The target was an archaeal DUF45 domain-containing protein.

Target sequence: MNSQITSREKSYNNHKDLVEKILAEYMPQLGINSEVKVKLRNYKTRSAFCNLKTNTIYLNTVLLDLGEEVARYLLLHELIHIKQGKRYHNDEFYKLLYKFIPPEKVKIFQEQIIGELYNIISNAKQKHLANQEI

Starting nanobody, numbered sequentially along the chain: QVQLVESGGGLVQAGGSLRLSCAASGIISNLNYEGWYRQAPGKERELVAGIFLKNGSPYYADSVKGRFTISRDNAKNTVYLQMNSLKPEDTAVYYCAASNRKSPVKFYWGQGTQVTVSS

Co-folded model of the target and the binder:
């Protein structure tokens, strides 16, 4: 019981520390001099996204539990959008992304993210159907 | 707000050592991270090493692991980069950077110090 509570508090602090580490790694190398906000939220169908007017990255907290490499991909992806000021993906977007994360690893991370989001949606549907039968 | 002043750069032969210093001043109570970055001519600025002030945890770029050590003197608000086994590929302008913990995250930069490693 006590280790479970400690693990949840440690996991939250680890998420904040992980985000700070990744921002320190990528923001200077991308030349991002503007202020950036990162907000951790629980989502069912979204991985990460940004608001370019406020330079805010919204990050699905559940996906951070997939590990540091997935978290690095998610934040880097959104930071490149902030750098470019564009939400769409052009050749320069992929050139910058692949500079830091090889394409074969990006594919693996994308598959992991899709799989986790599918599990979240499937579990919610199963719970909803069970409540309707009761 | 935050001023960062680098020192300790210079000319050294391959295999030699240098120690860089970065003194922080101004409104520094909210700083959470300090790090070293470098930029060689014609190349992009890259991470060398960083240290988080919360717990003193260092991290390093793969290219410098085992050769460089980052440390901090909290009393002097100074971060150090001990560079050993220097290679010509380490030649660059080295920049100190710091960032705050509170959202939004912003980086402050020093003016840089030249490190030149001759073969």
């Amino acid at each position: 019981m006590n280790s479970q509570i400690t693990s949840r508090e440690k996991s939250y602090n680890n998420h904040k520390d992980l985000v700070e580490k990744i921002l320190a790694e990528y923001m200077p190398q991308l030349g991002i001099n503007s202020e950036v906000k990162v907000k951790l939220r629980n989502y069912k169908t979204r991985s990460a996204f940004c608001n370019l007017k406020t330079n805010t990255i919204y990050l699905n907290t559940v996906l951070l539990d997939l590990g540091e490499e997935v978290a690095r991909y998610l934040l880097l992806h959104e930071l490149i959008h902030i750098k470019q000021g564009k939400r769409y993906h052009n050749d320069e977007f992929y050139k910058l992304l692949y500079k830091f994360i090889p394409p074969e690893k990006v594919k693996i991370f994308q598959e992991q993210i899709i799989g986790e989001l599918y599990n979240i949606i499937s579990n919610a549907k199963q719970k909803h159907l069970a409540n309707q039968e009761i | 707000q935050v001023q960062l002043v680098e020192s300790g750069g210079g000319l050294v032969q391959a295999g030699g050592s240098l120690r860089l210093s970065c003194a922080a001043s101004g409104i520094i109570s909210n700083l959470n991270y300090e790090g070293w970055y470098r930029q060689a001519p014609g190349k992009e600025r890259e991470l060398v090493a960083g240290i988080f002030l919360k717990n003193g945890s260092p991290y390093y770029a793969d290219s410098v692991k085992g050769r460089f050590t980052i440390s901090r003197d909290n009393a002097k608000n100074t971060v150090y980069l001990q560079m050993n086994s220097l290679k010509p590929e380490d030649t660059a302008v080295y920049y100190c950077a710091a960032s705050n913990r509170k959202s939004p995250v912003k980086f402050y930069w020093g003016q840089g110090t030249q490190v030149t490693v001759s073969s």

All structures and effects on binding here were computed predictions, not measurements.

With F52->N installed in CDR2, the nanobody was predicted to be an inferior binder. The mutation traded an aromatic ring for a small polar amide. Neither version could be placed reliably on the target, so no contact explained the loss, and the starting design remained the current lead.

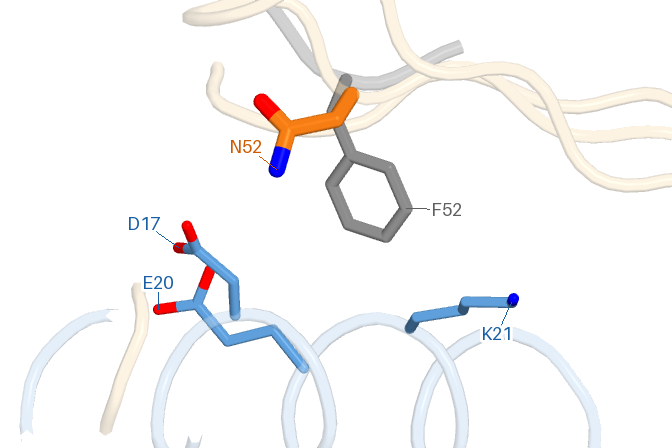
F52->N, with the old side chain in gray, the new one in orange and target residues D17, E20 and K21 in blue. The close-ups each come from a single predicted structure, whose polar contacts are dashed; a bond that most other predictions lack is treated as absent in the text.

When K106->R and F107->Y were introduced in CDR3, the predicted verdict for binding was impairment. Both mutations were conservative, one keeping a positive charge and the other a ring. The binding mode stayed uncertain, neither could be singled out, and both were dropped.

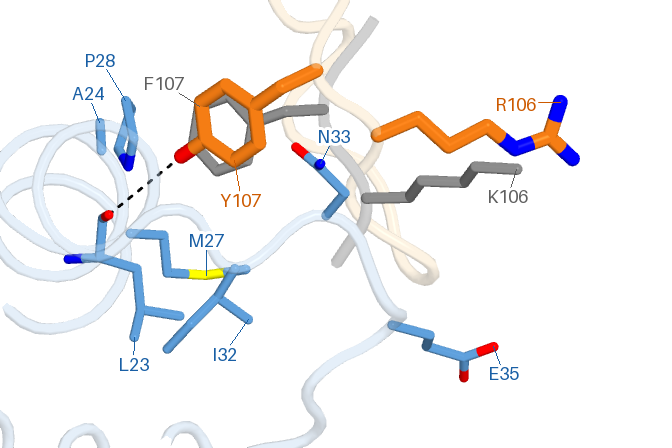
K106->R and F107->Y, with target residues including A24, M27, P28 and E35.

The computed change in binding for Y33->D, in CDR1, was a decrease. A large aromatic side chain became a short acidic one, but there was no dependable interface, before or after, to interpret. The current lead kept Y33.

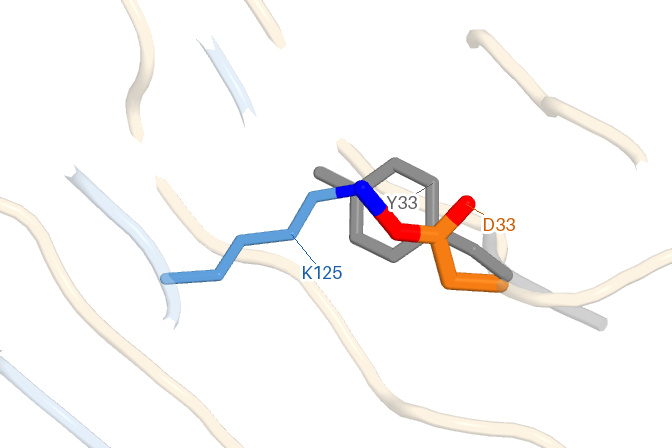
Y33->D near target K125, with the old binder laid onto the new pose.

Judged against the current lead, F52->E in CDR2 with P104->K in CDR3 conferred diminished predicted binding. Two nonpolar residues became charged, and the nanobody still had no well-defined place on the target. The cause was unclear, and the variant was set aside.

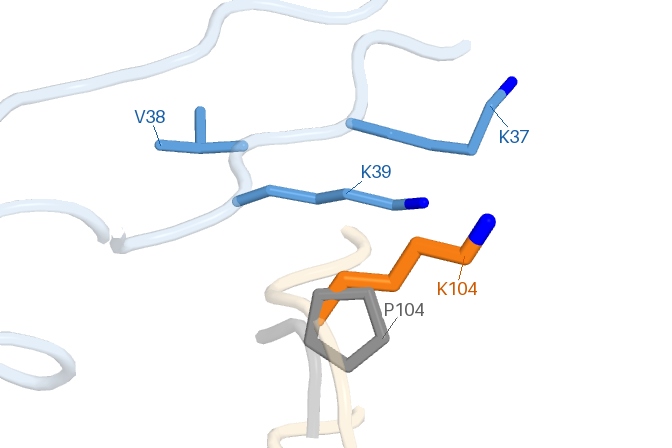
P104->K near target K37, V38 and K39, with the old binder laid onto the new pose.

Next, R101->K, S103->D, P104->A and V105->T were examined together in CDR3. Modelled binding was essentially unaffected. Adding an acid and removing proline's backbone constraint, along with the milder swaps, left the docking unresolved, and none of the mutations was kept.

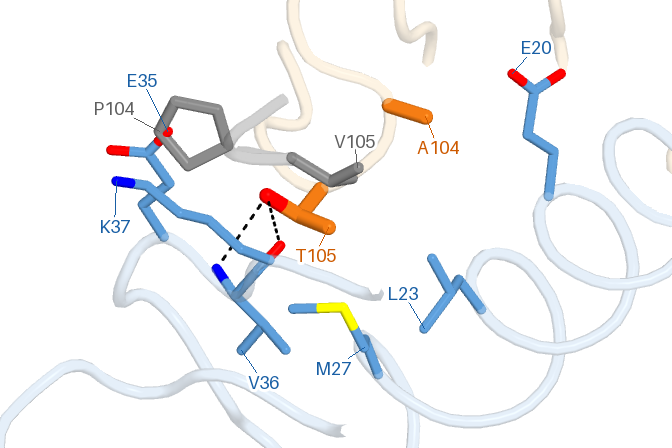
P104->A and V105->T, with target residues including L23, M27, E35 and K37.

With P104->R installed in CDR3, the nanobody was predicted to be a superior binder. Where the proline version had no trustworthy placement, R104 lay against target E35 and K37 and hydrogen-bonded to the backbone of target T54. Arginine's reach and hydrogen-bond donors may have helped anchor the loop. This variant became the current lead.

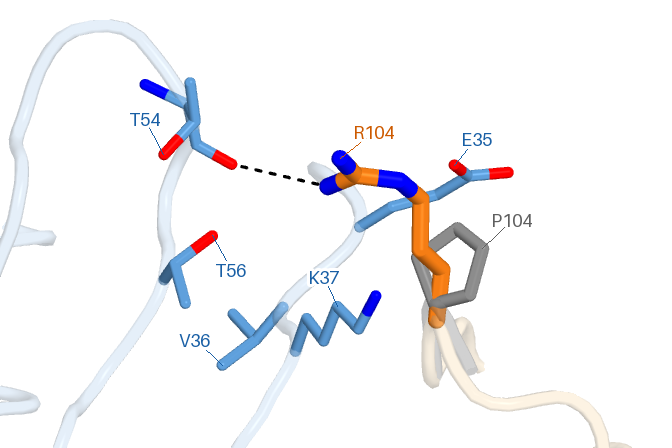
P104->R, with target E35, V36, K37, T54 and T56.

When K54->G in CDR2 and N100->L in CDR3 were introduced, the predicted verdict was a large improvement. Neither position touched the target consistently before or after, so contacts did not explain it. Glycine's flexibility or leucine's hydrophobicity might have favored a useful loop shape, but their effects could not be separated. Both were carried forward.

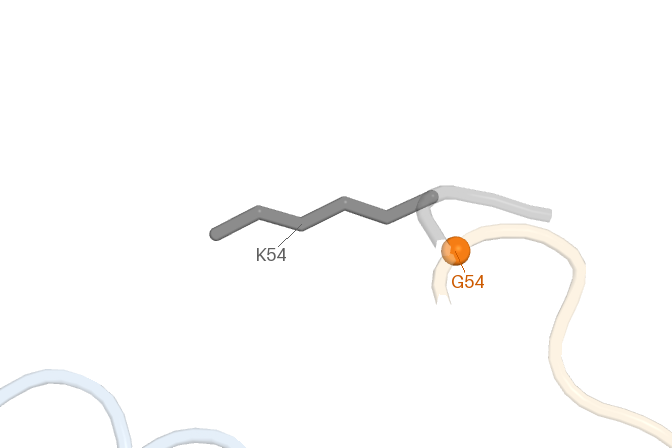
K54->G, with no target residue close enough to draw.

The computed change in binding for S103->W, in CDR3, was a large decrease. Serine had only grazed target V36, K37 and V38. Tryptophan pressed against target K16, V19, V38 and L40, and its backbone hydrogen-bonded to that of V38. The added contacts did not account for the loss, though fitting the bulky ring may have strained this version of the loop. The current lead kept S103.

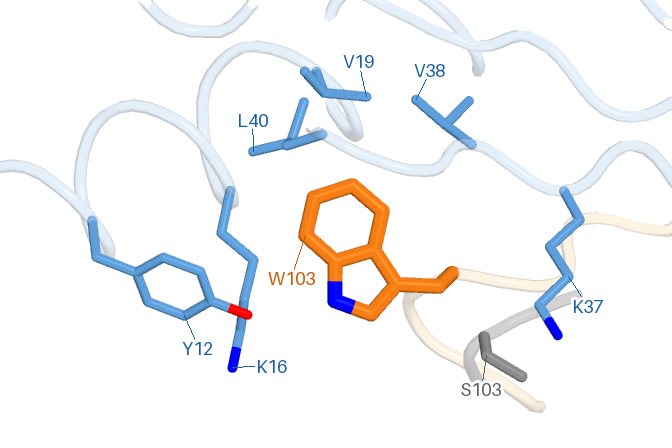
S103->W, with target residues including K16, V19, V38 and L40.

Judged against the current lead, K102->R in CDR3 conferred no appreciable change in predicted binding. Lysine had made no lasting contact, whereas arginine formed a salt bridge with target E35. Such a pair may barely repay the cost of shedding water. The variant was not adopted.

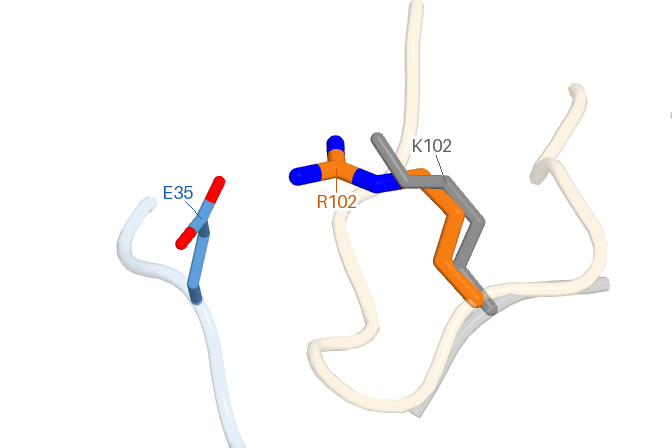
K102->R, with target E35.

L53->I was examined in CDR2, and modelled binding was about the same. Neither hydrophobic isomer engaged the target steadily, which was consistent with a neutral swap. L53 stayed.

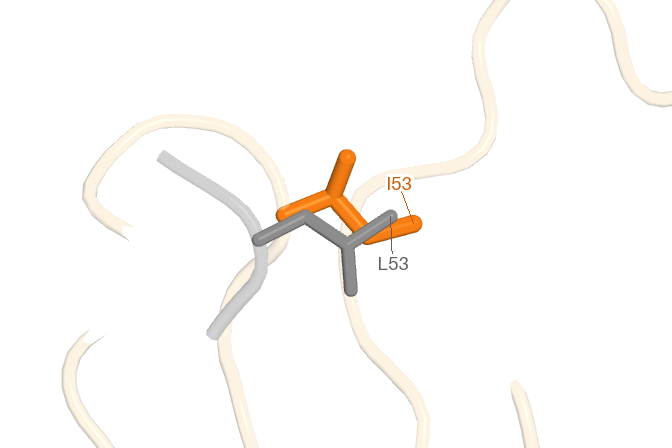
L53->I, with no target residue close enough to draw.

With L31->I installed in CDR1, the nanobody was predicted to be a poorer binder. Neither side chain held a contact with the target, although binder V105 gained one with target M27. The contacts left the loss unexplained; branching nearer the backbone may have disturbed the nanobody's own packing. L31 was retained.

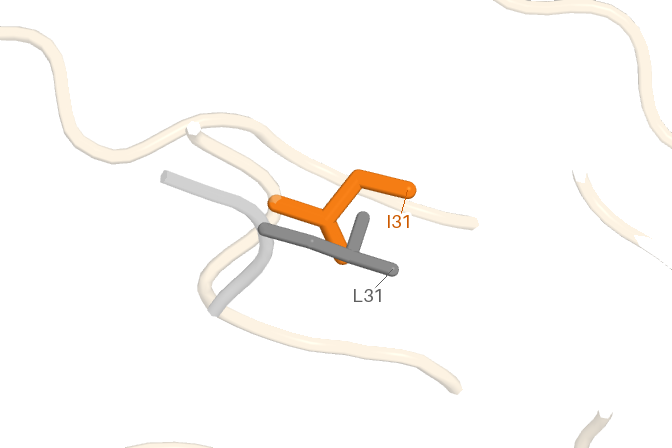
L31->I, with no target residue close enough to draw.

When S99->T, R101->S, K102->R and S103->W were introduced in CDR3, the predicted verdict was improvement. Position 99 made no steady contact either way. Replacing R101 removed a salt bridge to target E20, but R102, unlike the lysine before it, lay along target K16 and E20 and formed salt bridges with D17 and E20. W103 rested on target Y12 and K16, replacing serine's glancing contacts with V36 to V38.

Elsewhere, binder Y59 gained a hydrogen bond to target E25, and binder V105 met target M27. The binder lost hydrogen bonds from L47 to target Q29 and from R104 to target T54, as well as F107's contact with target L23. Alone, K102->R had been neutral and S103->W strongly unfavorable, so the mutations probably depended on one another to seat the loop differently. All four entered the current lead.

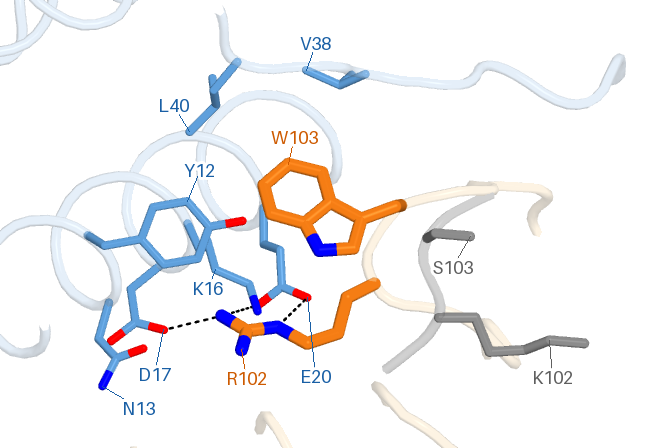
K102->R and S103->W, with target residues including Y12, K16, D17 and E20.

The computed change in binding for F52->I in CDR2 with R102->K in CDR3 was a large decrease. F52 had covered target E20 and K21, while isoleucine met D17 instead. K102 still touched target K16 but lost the salt bridges to D17 and E20, perhaps because lysine's amine spans neighboring acids less readily than arginine's broad guanidinium group. Binder Y59 also lost its bond to target E25. New contacts from binder N55 to target D17 and binder W103 to target V19 apparently did not compensate. Neither mutation was isolated, and both were dropped.

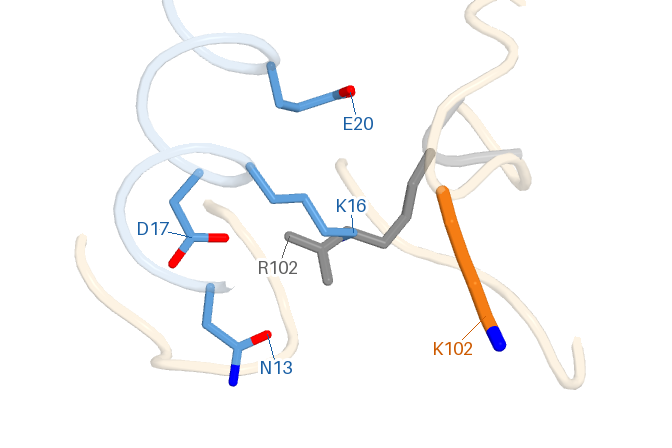
R102->K, with target N13, K16, D17 and E20.

Judged against the current lead, V105->I and F107->M in CDR3 conferred greatly diminished predicted binding. I105 preserved valine's packing with target L23 and M27 and its backbone hydrogen bond to V36. F107 had spread over target A24, M27 and P28, whereas methionine only brushed A24. Losing the flat ring on this nonpolar patch was a plausible cause, though I105 could not be cleared. Binder W103 again picked up target V19, but the variant was discarded.

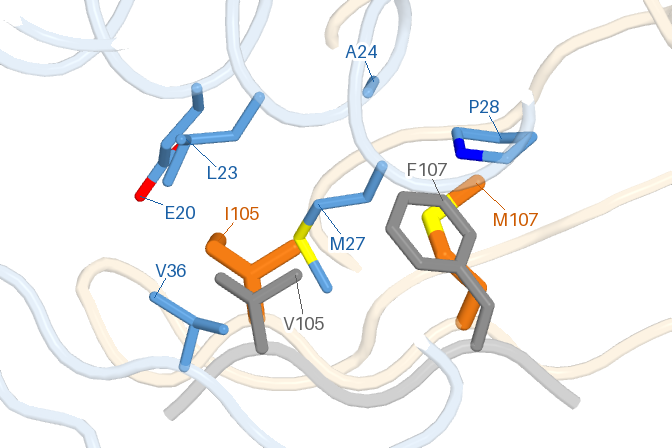
V105->I and F107->M, with target residues including L23, A24, M27, P28 and V36.

F52->N and S57->K were then examined in CDR2. Modelled binding was largely unaffected. N52 replaced the ring's packing against target E20 and K21 with hydrogen bonds to D17 and E20, while position 57 stayed unengaged. Binder N55 gained a hydrogen bond to target D17, and binder Y59 lost its bond to target E25. These exchanges may have balanced out here, although F52->N alone had been unfavorable in the starting design. The current lead was unchanged.

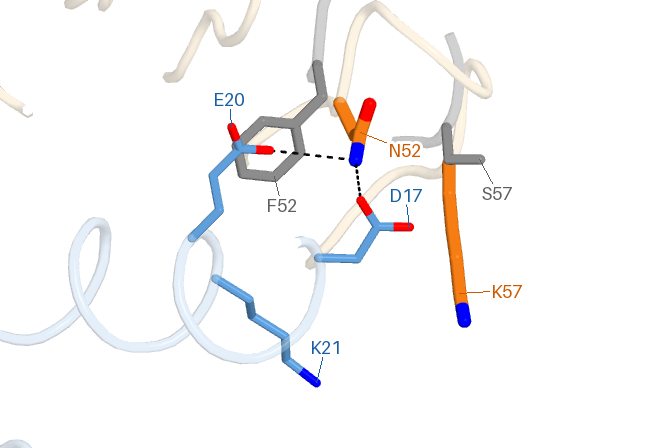
F52->N and S57->K, with target D17, E20 and K21.

With N32->F in CDR1, F52->A in CDR2, and R104->L and V105->Y in CDR3 installed, the nanobody was predicted to be a far inferior binder. Previously, N32 had skimmed target E20, F52 had covered target E20 and K21, R104 had paired with target E35, and V105 had nestled against target L23 and M27. Afterwards, no reliable binding mode remained. Lost packing, lost charge or added bulk could each have contributed, and none of the mutations was kept.

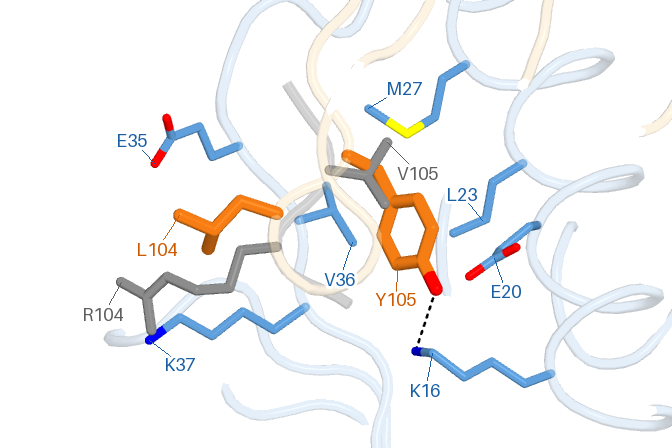
R104->L and V105->Y, with target residues including L23, M27, E35, V36 and K37.

The best design overall, predicted to bind far better than the start, carried K54->G, S99->T, N100->L, R101->S, K102->R, S103->W and P104->R.

Final sequence: QVQLVESGGGLVQAGGSLRLSCAASGIISNLNYEGWYRQAPGKERELVAGIFLGNGSPYYADSVKGRFTISRDNAKNTVYLQMNSLKPEDTAVYYCAATLSRWRVKFYWGQGTQVTVSS

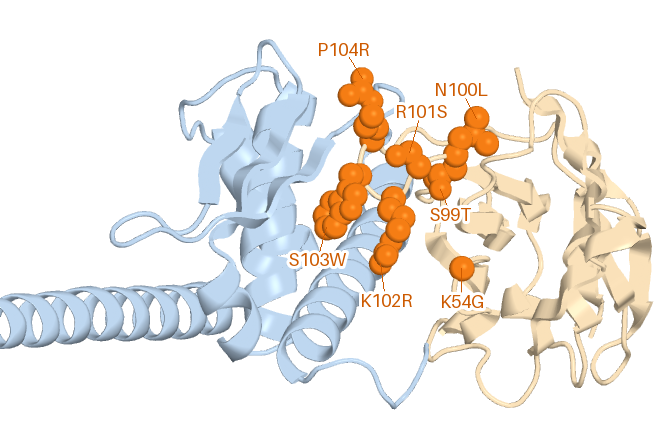
The final complex, with the target in pale blue, the binder in pale orange and side chains that differ from the start as orange spheres.

The predictions favored an interface built mainly on CDR3. It used arginine at 102 for target D17 and E20, tryptophan at 103 for target Y12 and K16, and arginine at 104 for target E35, despite the like charge of target K37 nearby. Compact V105 and aromatic F107 covered the target's nonpolar L23, A24, M27 and P28, with V105 also bonding to the backbone of target V36. Binder Y33, Y37, L47, F52, Y59 and W109 added mostly aromatic packing along target E20 to P28, and binder E44 paired with target K99. The binder's G54 and L100 were favored as a pair without steady contacts.

The predictions argued against introducing W103 without its accompanying loop mutations, and against variants that gave up R102, R104 or the ring of F107, although each of those losses came with other mutations. They also warned against assuming that a conservative swap away from the interface, such as L31->I, was harmless.